# Reading a Binder Interface, One Candidate at a Time

The surface to cover is a mixed one: greasy side chains on a helix and a neighboring strand, acidic side chains along the helices, and a loop beside them. It belongs to a DUF3783 domain-containing protein from Anaerosporobacter. None of the proteins here has been made or tested; their structures and binding effects are all computed predictions.

Target sequence: MEKILLFQSKEATNIRKIATPMHIKVVEVEVSQFKQTLGKLAGYDKEEEDIVYEGEAPEGSLMVFCDFTESHFNTMLQKMRAAKIPMTYKAVMTAVNRTWDVFHMYEEMEMERKAYENRK

Starting binder, 63 residues: MVSREEALDLVERMAAGRANVERIMRLPPEAREALLENGDSVRGDEEKIERLAELVYELAARS

A model of the two together, with the target as the first chain:
């Protein structure tokens, strides 16, 4: 089932307007859950302890695409662009990053963004 | 135009969990589809990574 994990976005309603007609589930993740792995949050992994995080949120919003076809991937992104929905980081879930917690994902995305900027 | 080096870098990043949408969207649709369908399964296999990168490059070059 195609899913979106959504982190720190104020546009969840607008994202659902695009996702729901395509039968894509949107999972809004709260900051208290950010020490859980992406796989646990997507409902793919079980038997992990629920760690409650009580500190500060990382900066920026994040969207993780889970099990998308190319067609729905493209349509989702085109419609978000047309609606001017902001999103700091966008990534695809993989077997490797499924094991990362949310903070690790944020760190990797920011490092990649800075590396890209330095190459320009 | 995606170079062979850029295609390889993208497949390697995908296999390492660095599956950034902004980079994936630089590919034309056929190359994106190949990457999205196969990028996770080549994890840890250098030969498969190189073959997928060549496929991604070829699909992107003909677009």
């Amino acid at each position: 089932m195609e899913k979106i994990l959504l982190f720190q976005s104020k546009e969840a309603t607008n994202i659902r307007k695009i996702a729901t007609p395509m039968h894509i589930k949107v999972v809004e993740v709260e900051v208290s859950q950010f020490k859980q792995t992406l796989g646990k949050l997507a409902g793919y992994d079980k038997e992990e302890e629920d760690i409650v995080y009580e500190g500060e949120a990382p900066e920026g919003s994040l969207m993780v695409f889970c099990d998308f076809t190319e067609s729905h991937f493209n349509t989702m992104l085109q419609k978000m662009r047309a609606a001017k929905i902001p999103m700091t980081y966008k990534a695809v879930m993989t077997a490797v990053n499924r094991t990362w917690d949310v903070f690790h994902m944020y760190e990797e995305m920011e490092m990649e963004r800075k590396a890209y900027e330095n190459r320009k | 135009m995606v170079s062979r080096e850029e295609a390889l870098d993208l497949v390697e990043r995908m296999a390492a969990g660095r599956a950034n949408v902004e980079r994936i969207m630089r590919l034309p649709p056929e190359a994106r589809e190949a990457l999205l369908e196969n990028g996770d399964s080549v994890r840890g296999d250098e030969e498969k990574i190189e073959r997928l990168a060549e496929l991604v490059y070829e699909l992107a070059a003909r677009s």

On the target, Phe73, Leu77 and Val92 offer greasy ground, which the binder's Val21, Ile24, Met25 and Leu36 cover. The target's Glu70, Glu108 and Glu112 are acidic and face the binder's Arg32, Arg18, Arg13 and Arg23. The binder's Glu22 pairs with the target's Lys90. Backbone hydrogen bonds from the binder's Gly17, Ala19 and Val21 complete the picture.

Each candidate carries two substitutions, made in the current lead. It replaces that lead only if it is predicted to bind better.

## Alanine 16 to glycine, methionine 25 to glutamate

If alanine 16 became glycine and methionine 25 became glutamate, would you predict a stronger or weaker binder?

Result: Neither; predicted binding is comparable, and the current lead stays.

In helix 2, Met25 packs on the target's Phe73 and Leu77. Glu25 keeps Leu77, gives up Phe73 and gains a salt bridge with the target's Arg81, perhaps a fair exchange. Residue 16, in helix 1, only grazes Val96 and Trp100 either way.

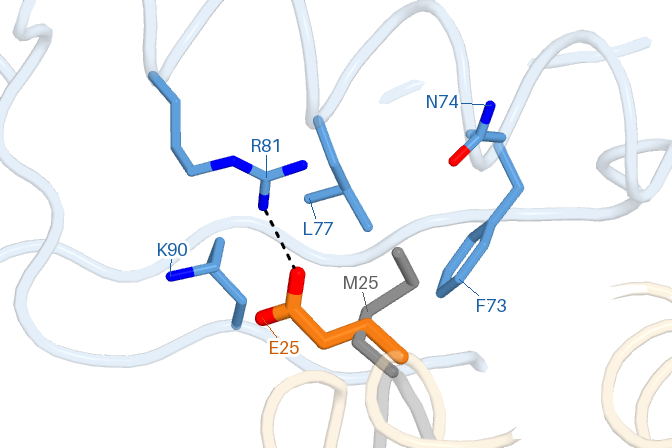
Methionine 25 to glutamate, with the old side chain gray, the new one orange, and the target's Phe73, Asn74, Leu77, Arg81 and Lys90 blue. Throughout, dashed lines are the polar contacts of just the one model drawn; a bond that most other predictions lack is treated as absent in the text.

## Isoleucine 24 to valine, aspartate 40 to alanine

If we change isoleucine 24 to valine and aspartate 40 to alanine, do we lose predicted affinity?

Result: Yes, predicted affinity falls sharply; the lead is unchanged.

Ile24, in helix 2, packs on the target's Phe73 and Val92. Asp40, in helix 3, packs on Thr94 and Ala95, and its side chain hydrogen-bonds to Ala95's backbone. Alanine cannot make that side-chain bond, a likely part of the loss. The model gives no reliable placement for this candidate, so the two effects can't be separated.

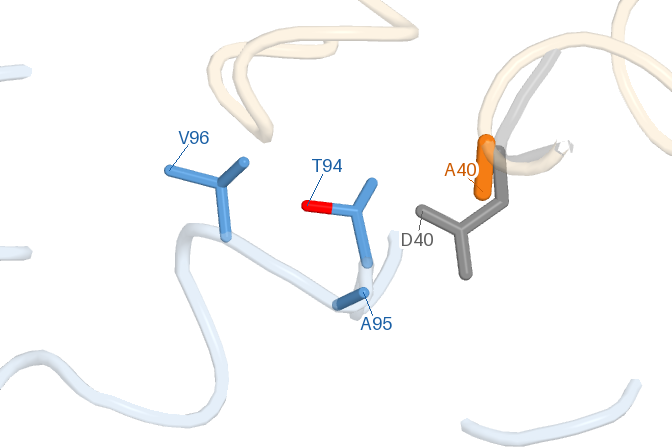
Aspartate 40 to alanine, laid onto the earlier design's pose, near the target's Thr94, Ala95 and Val96.

## Arginine 26 to alanine, arginine 43 to glutamate

Does changing arginine 26 to alanine and arginine 43 to glutamate make this a weaker binder, by prediction?

Result: Yes, weaker; the lead holds its place.

Arg43, in a loop after helix 3, packs on the target's Ala95 and Val96; Glu43 keeps only Val96. Residue 26, in helix 2, has no steady contact before or after. Elsewhere, Val21 loses its backbone bond to Lys90 and Ile24 its packing on Val92. The binder may be sitting less snugly, but neither substitution can be singled out.

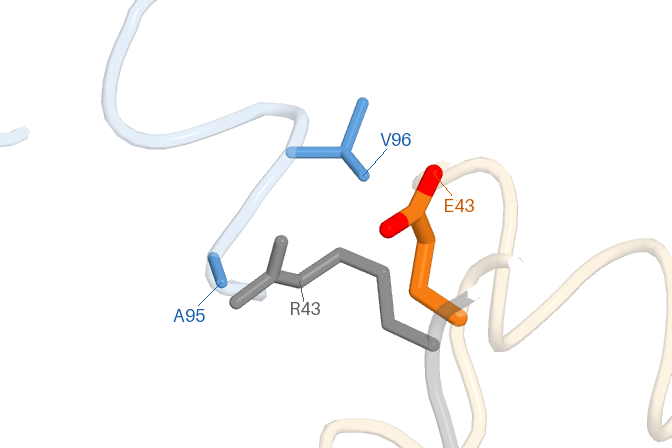
Arginine 43 to glutamate, beside the target's Ala95 and Val96.

## Asparagine 20 to histidine, valine 21 to methionine

Is predicted binding to the target worse or better with asparagine 20 as histidine and valine 21 as methionine?

Result: Worse, by a wide margin; the lead stays.

Asn20, in the loop before helix 2, packs on the target's Met109 and Glu112. Val21, opening that helix, is surrounded by Phe65, Phe73, Leu77, Lys90 and Ala91. Both replacements are larger, so crowding is a plausible cause, though no dependable model shows where they would go.

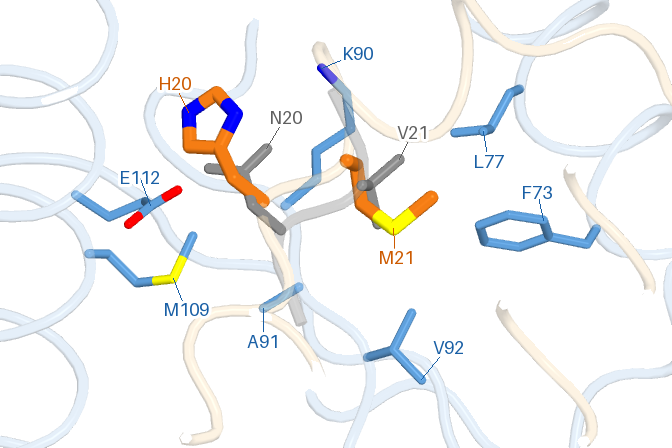
Valine 21 to methionine and asparagine 20 to histidine, with the target's Phe73, Leu77, Lys90, Ala91, Val92, Met109 and Glu112.

## Glycine 17 to leucine, alanine 19 to isoleucine

If glycine 17 were leucine and alanine 19 isoleucine, would you predict a stronger or weaker binder?

Result: Weaker, and greatly so; the lead remains.

Both residues sit in the loop between helices 1 and 2. Gly17's backbone hydrogen-bonds to the target's Asn97, while Ala19 packs on Val92 and shares a backbone bond with it. Bulky side chains may crowd this close approach. The predicted complex loses its definition, so the fate of each bond is unknown.

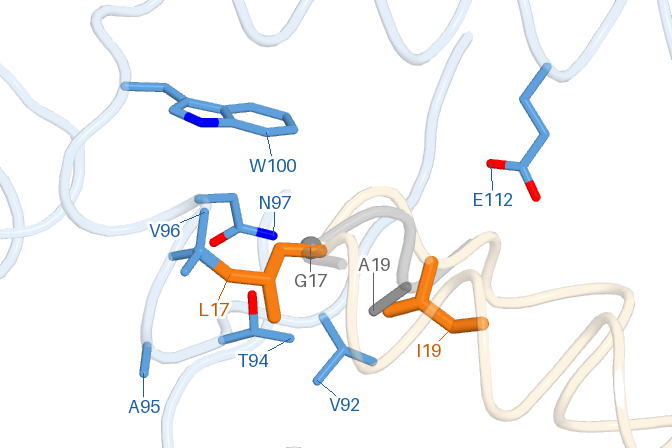
Glycine 17 to leucine and alanine 19 to isoleucine, near the target's Val92, Thr94, Ala95, Val96, Asn97, Trp100 and Glu112.

## Leucine 10 to valine, alanine 16 to serine

If we change leucine 10 to valine and alanine 16 to serine, do we lose predicted affinity?

Result: No, we gain it; this candidate becomes the current lead, carrying Val10 and Ser16.

Both positions lie in helix 1. Residue 10 has no steady target contact before or after, and residue 16 still only brushes Val96 and Trp100. The contacts don't explain the gain, and the pair can't be split.

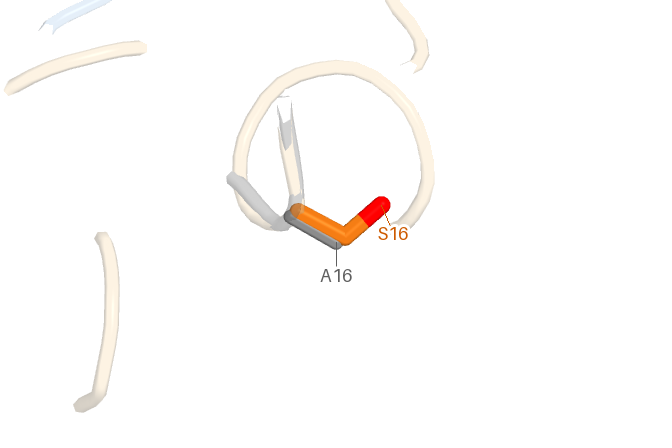
Alanine 16 to serine, with no target residue close enough to be drawn.

## Glutamate 22 to aspartate, serine 41 to alanine

Does changing glutamate 22 to aspartate and serine 41 to alanine make a weaker binder, by prediction?

Result: No, predicted binding is about the same; the lead stays.

In helix 2, Glu22 forms a salt bridge with the target's Lys90. Aspartate is shorter but equally negative, and it keeps that bridge, which fits the level outcome. Residue 41, in helix 3, has no steady target contact in either form. Arg26 does lose its packing on Tyr116, without visible cost overall.

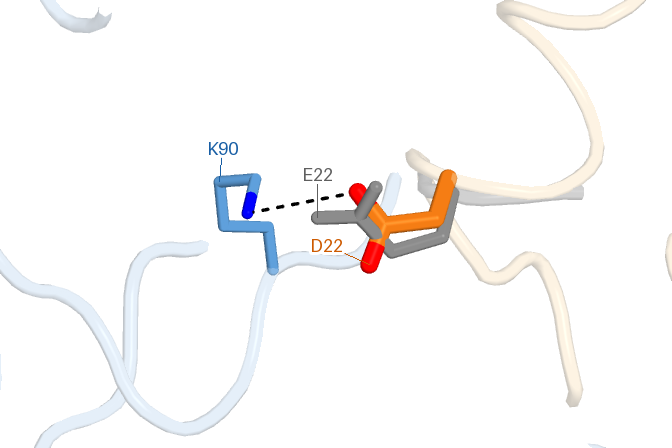
Glutamate 22 to aspartate, facing the target's Lys90.

## Glutamate 22 to aspartate, leucine 55 to glutamate

Is predicted binding worse or better with glutamate 22 as aspartate and leucine 55 as glutamate?

Result: Neither; it is about the same, and the lead stays.

Asp22 again holds the target's Lys90 through opposite charge. Residue 55 lies in helix 4, away from the interface, and makes no steady target contact as leucine or glutamate. With the known contacts at both positions preserved, a level result is unsurprising.

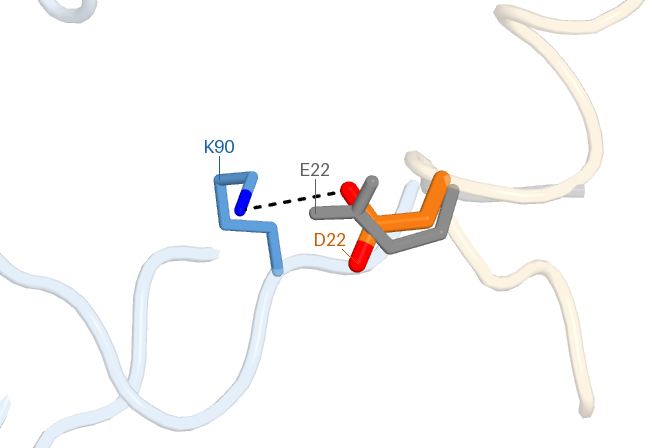
Glutamate 22 to aspartate in this second pairing, with the target's Lys90.

## Glycine 17 to phenylalanine, leucine 36 to phenylalanine

If glycine 17 and leucine 36 both became phenylalanine, would you predict a stronger or weaker binder?

Result: Weaker, by a large margin; the lead is kept.

Gly17 offers its backbone to the target's Asn97. Leu36, in helix 3, packs on Glu70, Phe73 and Val92. Phenylalanine is greasy but bulky and rigid, and may fit poorly at either site. No trustworthy arrangement emerges to say which matters more.

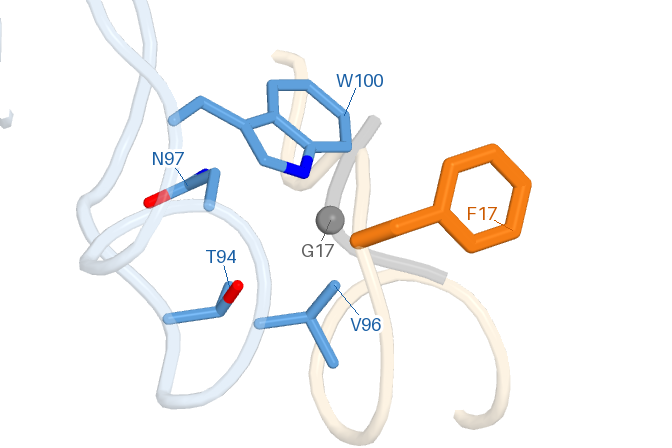
Glycine 17 to phenylalanine, near the target's Thr94, Val96, Asn97 and Trp100.

## Arginine 13 to histidine, isoleucine 24 to phenylalanine

If we change arginine 13 to histidine and isoleucine 24 to phenylalanine, do we lose predicted affinity?

Result: Yes, a great deal; the lead stands.

Arg13, in helix 1, packs on the target's Glu112 and forms a salt bridge with it. His13 keeps the packing and a hydrogen bond, but not the salt bridge. Phe24 still meets Phe73 but loses Val92, and Leu36 loses both. The larger ring may disturb this greasy patch, though the two substitutions remain entangled.

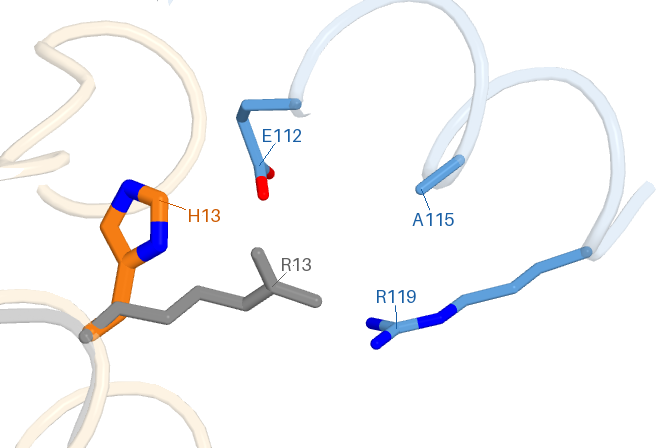
Arginine 13 to histidine, with the target's Glu112, Ala115 and Arg119.

## Arginine 23 to glutamate, glutamate 33 to glutamine

Does changing arginine 23 to glutamate and glutamate 33 to glutamine make a weaker binder, by prediction?

Result: Yes, weaker; the lead stays.

Arg23, in helix 2, packs on the target's Glu112 and forms a salt bridge with it, despite Arg119's like charge nearby. Glu23 has no steady target contact, plausibly because two negative charges repel. Arg18 picks up a salt bridge with Glu112, evidently not enough to compensate. In helix 3, residue 33 packs on Glu70 in both forms.

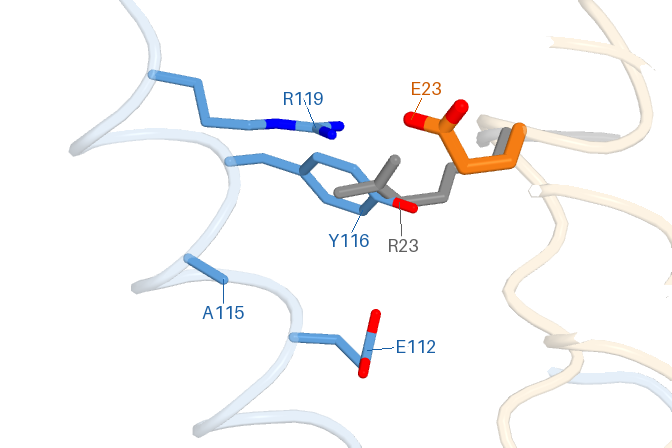
Arginine 23 to glutamate, near the target's Glu112, Ala115, Tyr116 and Arg119.

## Alanine 15 to proline, glutamate 22 to leucine

Is predicted binding worse or better with alanine 15 as proline and glutamate 22 as leucine?

Result: Worse, and severely; the lead remains.

Ala15 sits in helix 1, just touching the target's Val96. Proline commonly disrupts helices, and leucine has no charge to offer Lys90, so either change could contribute. The model is too uncertain to apportion blame.

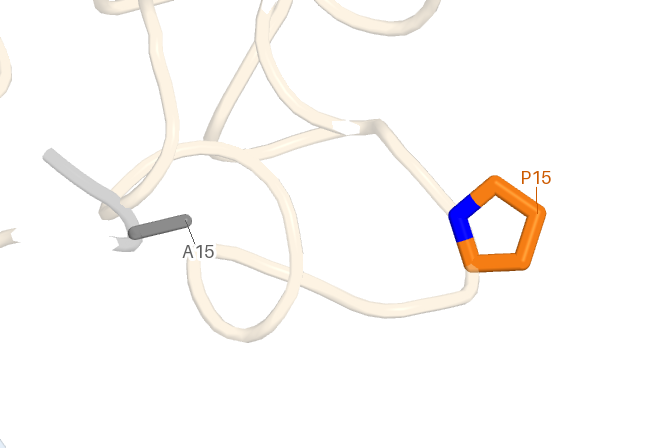
Alanine 15 to proline, laid onto the earlier design's pose, with no target residue close enough to be drawn.

## Serine 16 to tryptophan, glycine 17 to valine

If serine 16 were tryptophan and glycine 17 valine, would you predict a stronger or weaker binder?

Result: Weaker, by far; the lead is untouched.

Ser16 lightly touches the target's Val96 and Trp100, and Gly17's backbone bonds to Asn97. Tryptophan is far larger than serine, and even valine adds bulk where glycine had none. Crowding is a reasonable inference, but the predicted placement is unreliable.

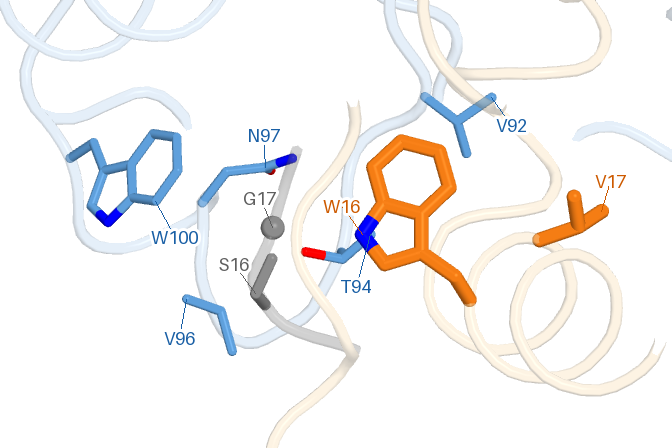
Glycine 17 to valine and serine 16 to tryptophan, laid onto the earlier design's pose, near the target's Val92, Thr94, Val96, Asn97 and Trp100.

## Aspartate 9 to glutamate, methionine 25 to serine

If we change aspartate 9 to glutamate and methionine 25 to serine, do we lose predicted affinity?

Result: No, it is held at about the same level; the lead stays.

Ser25 loses the packing on Phe73 and merely grazes Leu77. Residue 9, in helix 1, gives up a faint touch on Arg119. New hydrogen bonds from Asn20 to Glu112 and from Arg32 to Asn74 may offset these losses.

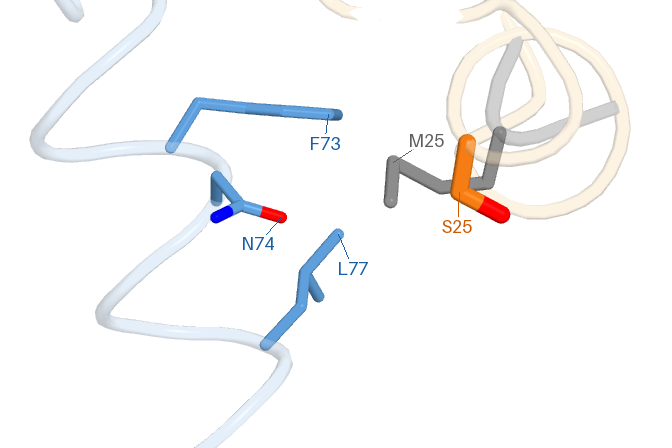
Methionine 25 to serine, with the target's Phe73, Asn74 and Leu77.

## Valine 21 to leucine, aspartate 40 to serine

Does changing valine 21 to leucine and aspartate 40 to serine make a weaker binder, by prediction?

Result: Yes, much weaker; the lead stays.

Leu21 keeps most of valine's packing and the backbone bond to Lys90, trading Ala91 for Val92. Ser40, by contrast, only skims Thr94, Ala95 and Val96, and the hydrogen bond to Ala95's backbone is gone. That loss may weigh heavily, but Leu21 is not cleared.

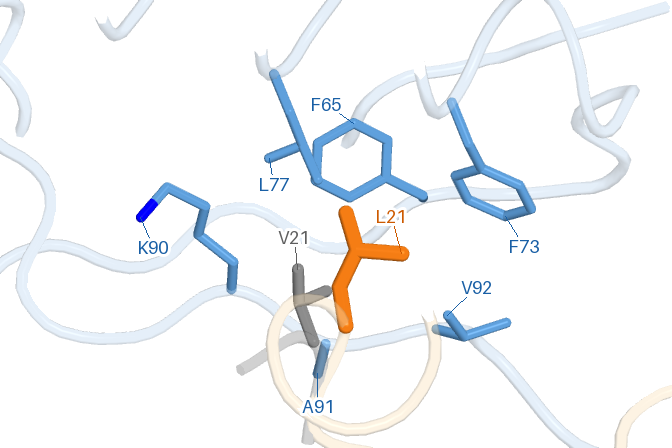
Valine 21 to leucine, among the target's Phe65, Phe73, Leu77, Lys90, Ala91 and Val92.

## Glycine 17 to tryptophan, aspartate 40 to glutamate

Is predicted binding worse or better with glycine 17 as tryptophan and aspartate 40 as glutamate?

Result: Worse, by a wide margin; the lead stays.

Tryptophan puts the largest natural side chain where Gly17's backbone meets Asn97. Glutamate keeps Asp40's charge but is longer, so it may not suit the same spot by Ala95. Without a dependable model, neither can be held solely responsible.

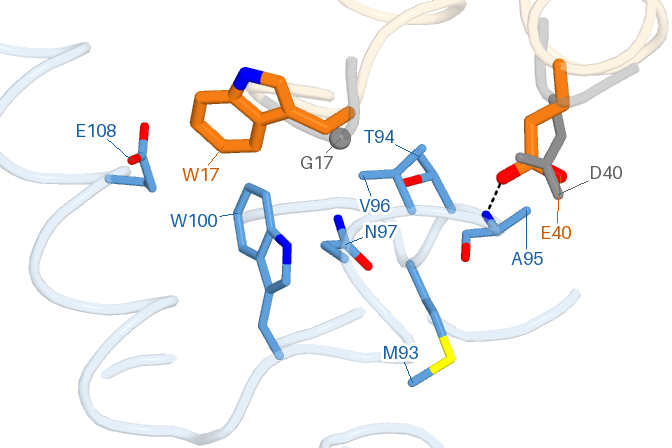
Glycine 17 to tryptophan and aspartate 40 to glutamate, near the target's Met93, Thr94, Ala95, Val96, Asn97, Trp100 and Glu108.

## Glutamate 22 to aspartate, glycine 39 to alanine

If glutamate 22 became aspartate and glycine 39 alanine, would you predict a stronger or weaker binder?

Result: Stronger; this candidate becomes the current lead, adding Asp22 and Ala39.

Asp22 keeps the salt bridge with Lys90, as in its earlier pairings, which were level. Residue 39, in helix 3, has no steady target contact, but alanine generally favors a helix more than glycine does, which might help. Met14 now packs on Val92. No candidate tests Ala39 alone.

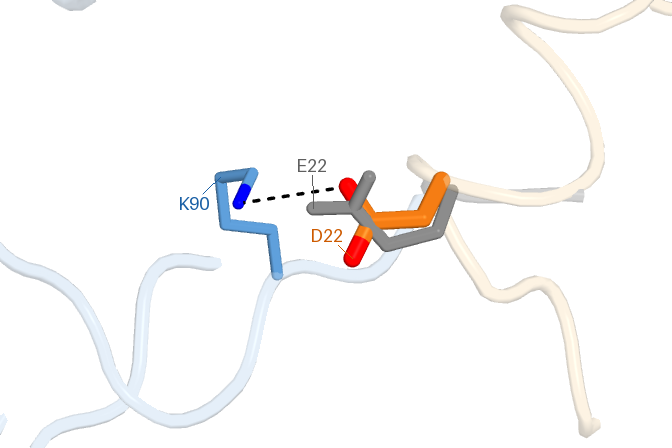
Glutamate 22 to aspartate in the pairing with alanine 39, facing the target's Lys90.

## Arginine 26 to tyrosine, proline 29 to lysine

If we change arginine 26 to tyrosine and proline 29 to lysine, do we lose predicted affinity?

Result: Yes, predicted affinity falls; the lead stays.

In the current lead, Arg26 packs on the target's Tyr116 and hydrogen-bonds to it; Tyr26 has no steady contact. Lys29, at helix 3, gains packing on Glu70. Meanwhile Arg23 loses packing on Glu112 and Leu36 on Phe73. These losses may outweigh the gain.

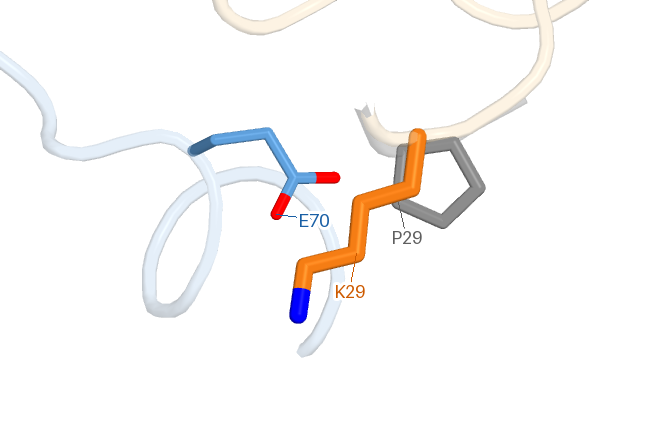
Proline 29 to lysine, beside the target's Glu70.

## The best design

The overall best is the lead carrying Val10, Ser16, Asp22 and Ala39. It is predicted to bind far better than the starting design, through a confidently modelled interface.

Final binder: MVSREEALDVVERMASGRANVDRIMRLPPEAREALLENADSVRGDEEKIERLAELVYELAARS

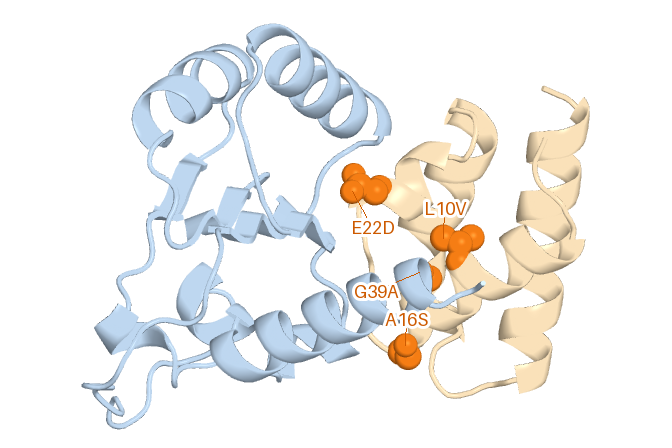
The whole final complex, target pale blue and binder pale orange, with the side chains that differ from the start as orange spheres.

## What this target wants from a binder

The predictions favor a compact greasy center at binder positions 21, 24 and 36, against the target's Phe73 and its neighbors. Valine, isoleucine and leucine serve there; every resizing tried came with a large loss, though always alongside another substitution. Position 25 is more forgiving: methionine, glutamate and serine all appear in candidates of similar predicted strength.

Around that center, charge should complement the target. Arginine at 13 and 23 suits Glu112, and arginine at 32, never varied, pairs with Glu70. An acid at 22 suits Lys90, with aspartate as acceptable as glutamate. Arginine at 26 can reach Tyr116, though its value is less certain.

The loop calls for restraint. Glycine at 17 brings its backbone to Asn97, and all four larger replacements accompany steep predicted losses. Small Ala19 fits beside Val92. Aspartate at 40 appears valuable for its bond to Ala95's backbone; alanine, serine and glutamate all feature in much weaker candidates, again never alone.

What to avoid, then, is bulk in the loop, acid facing Glu112, and proline within helix 1. Positions with little or no target contact still deserve attention: both predicted improvements include such changes, for reasons the contacts do not fully reveal.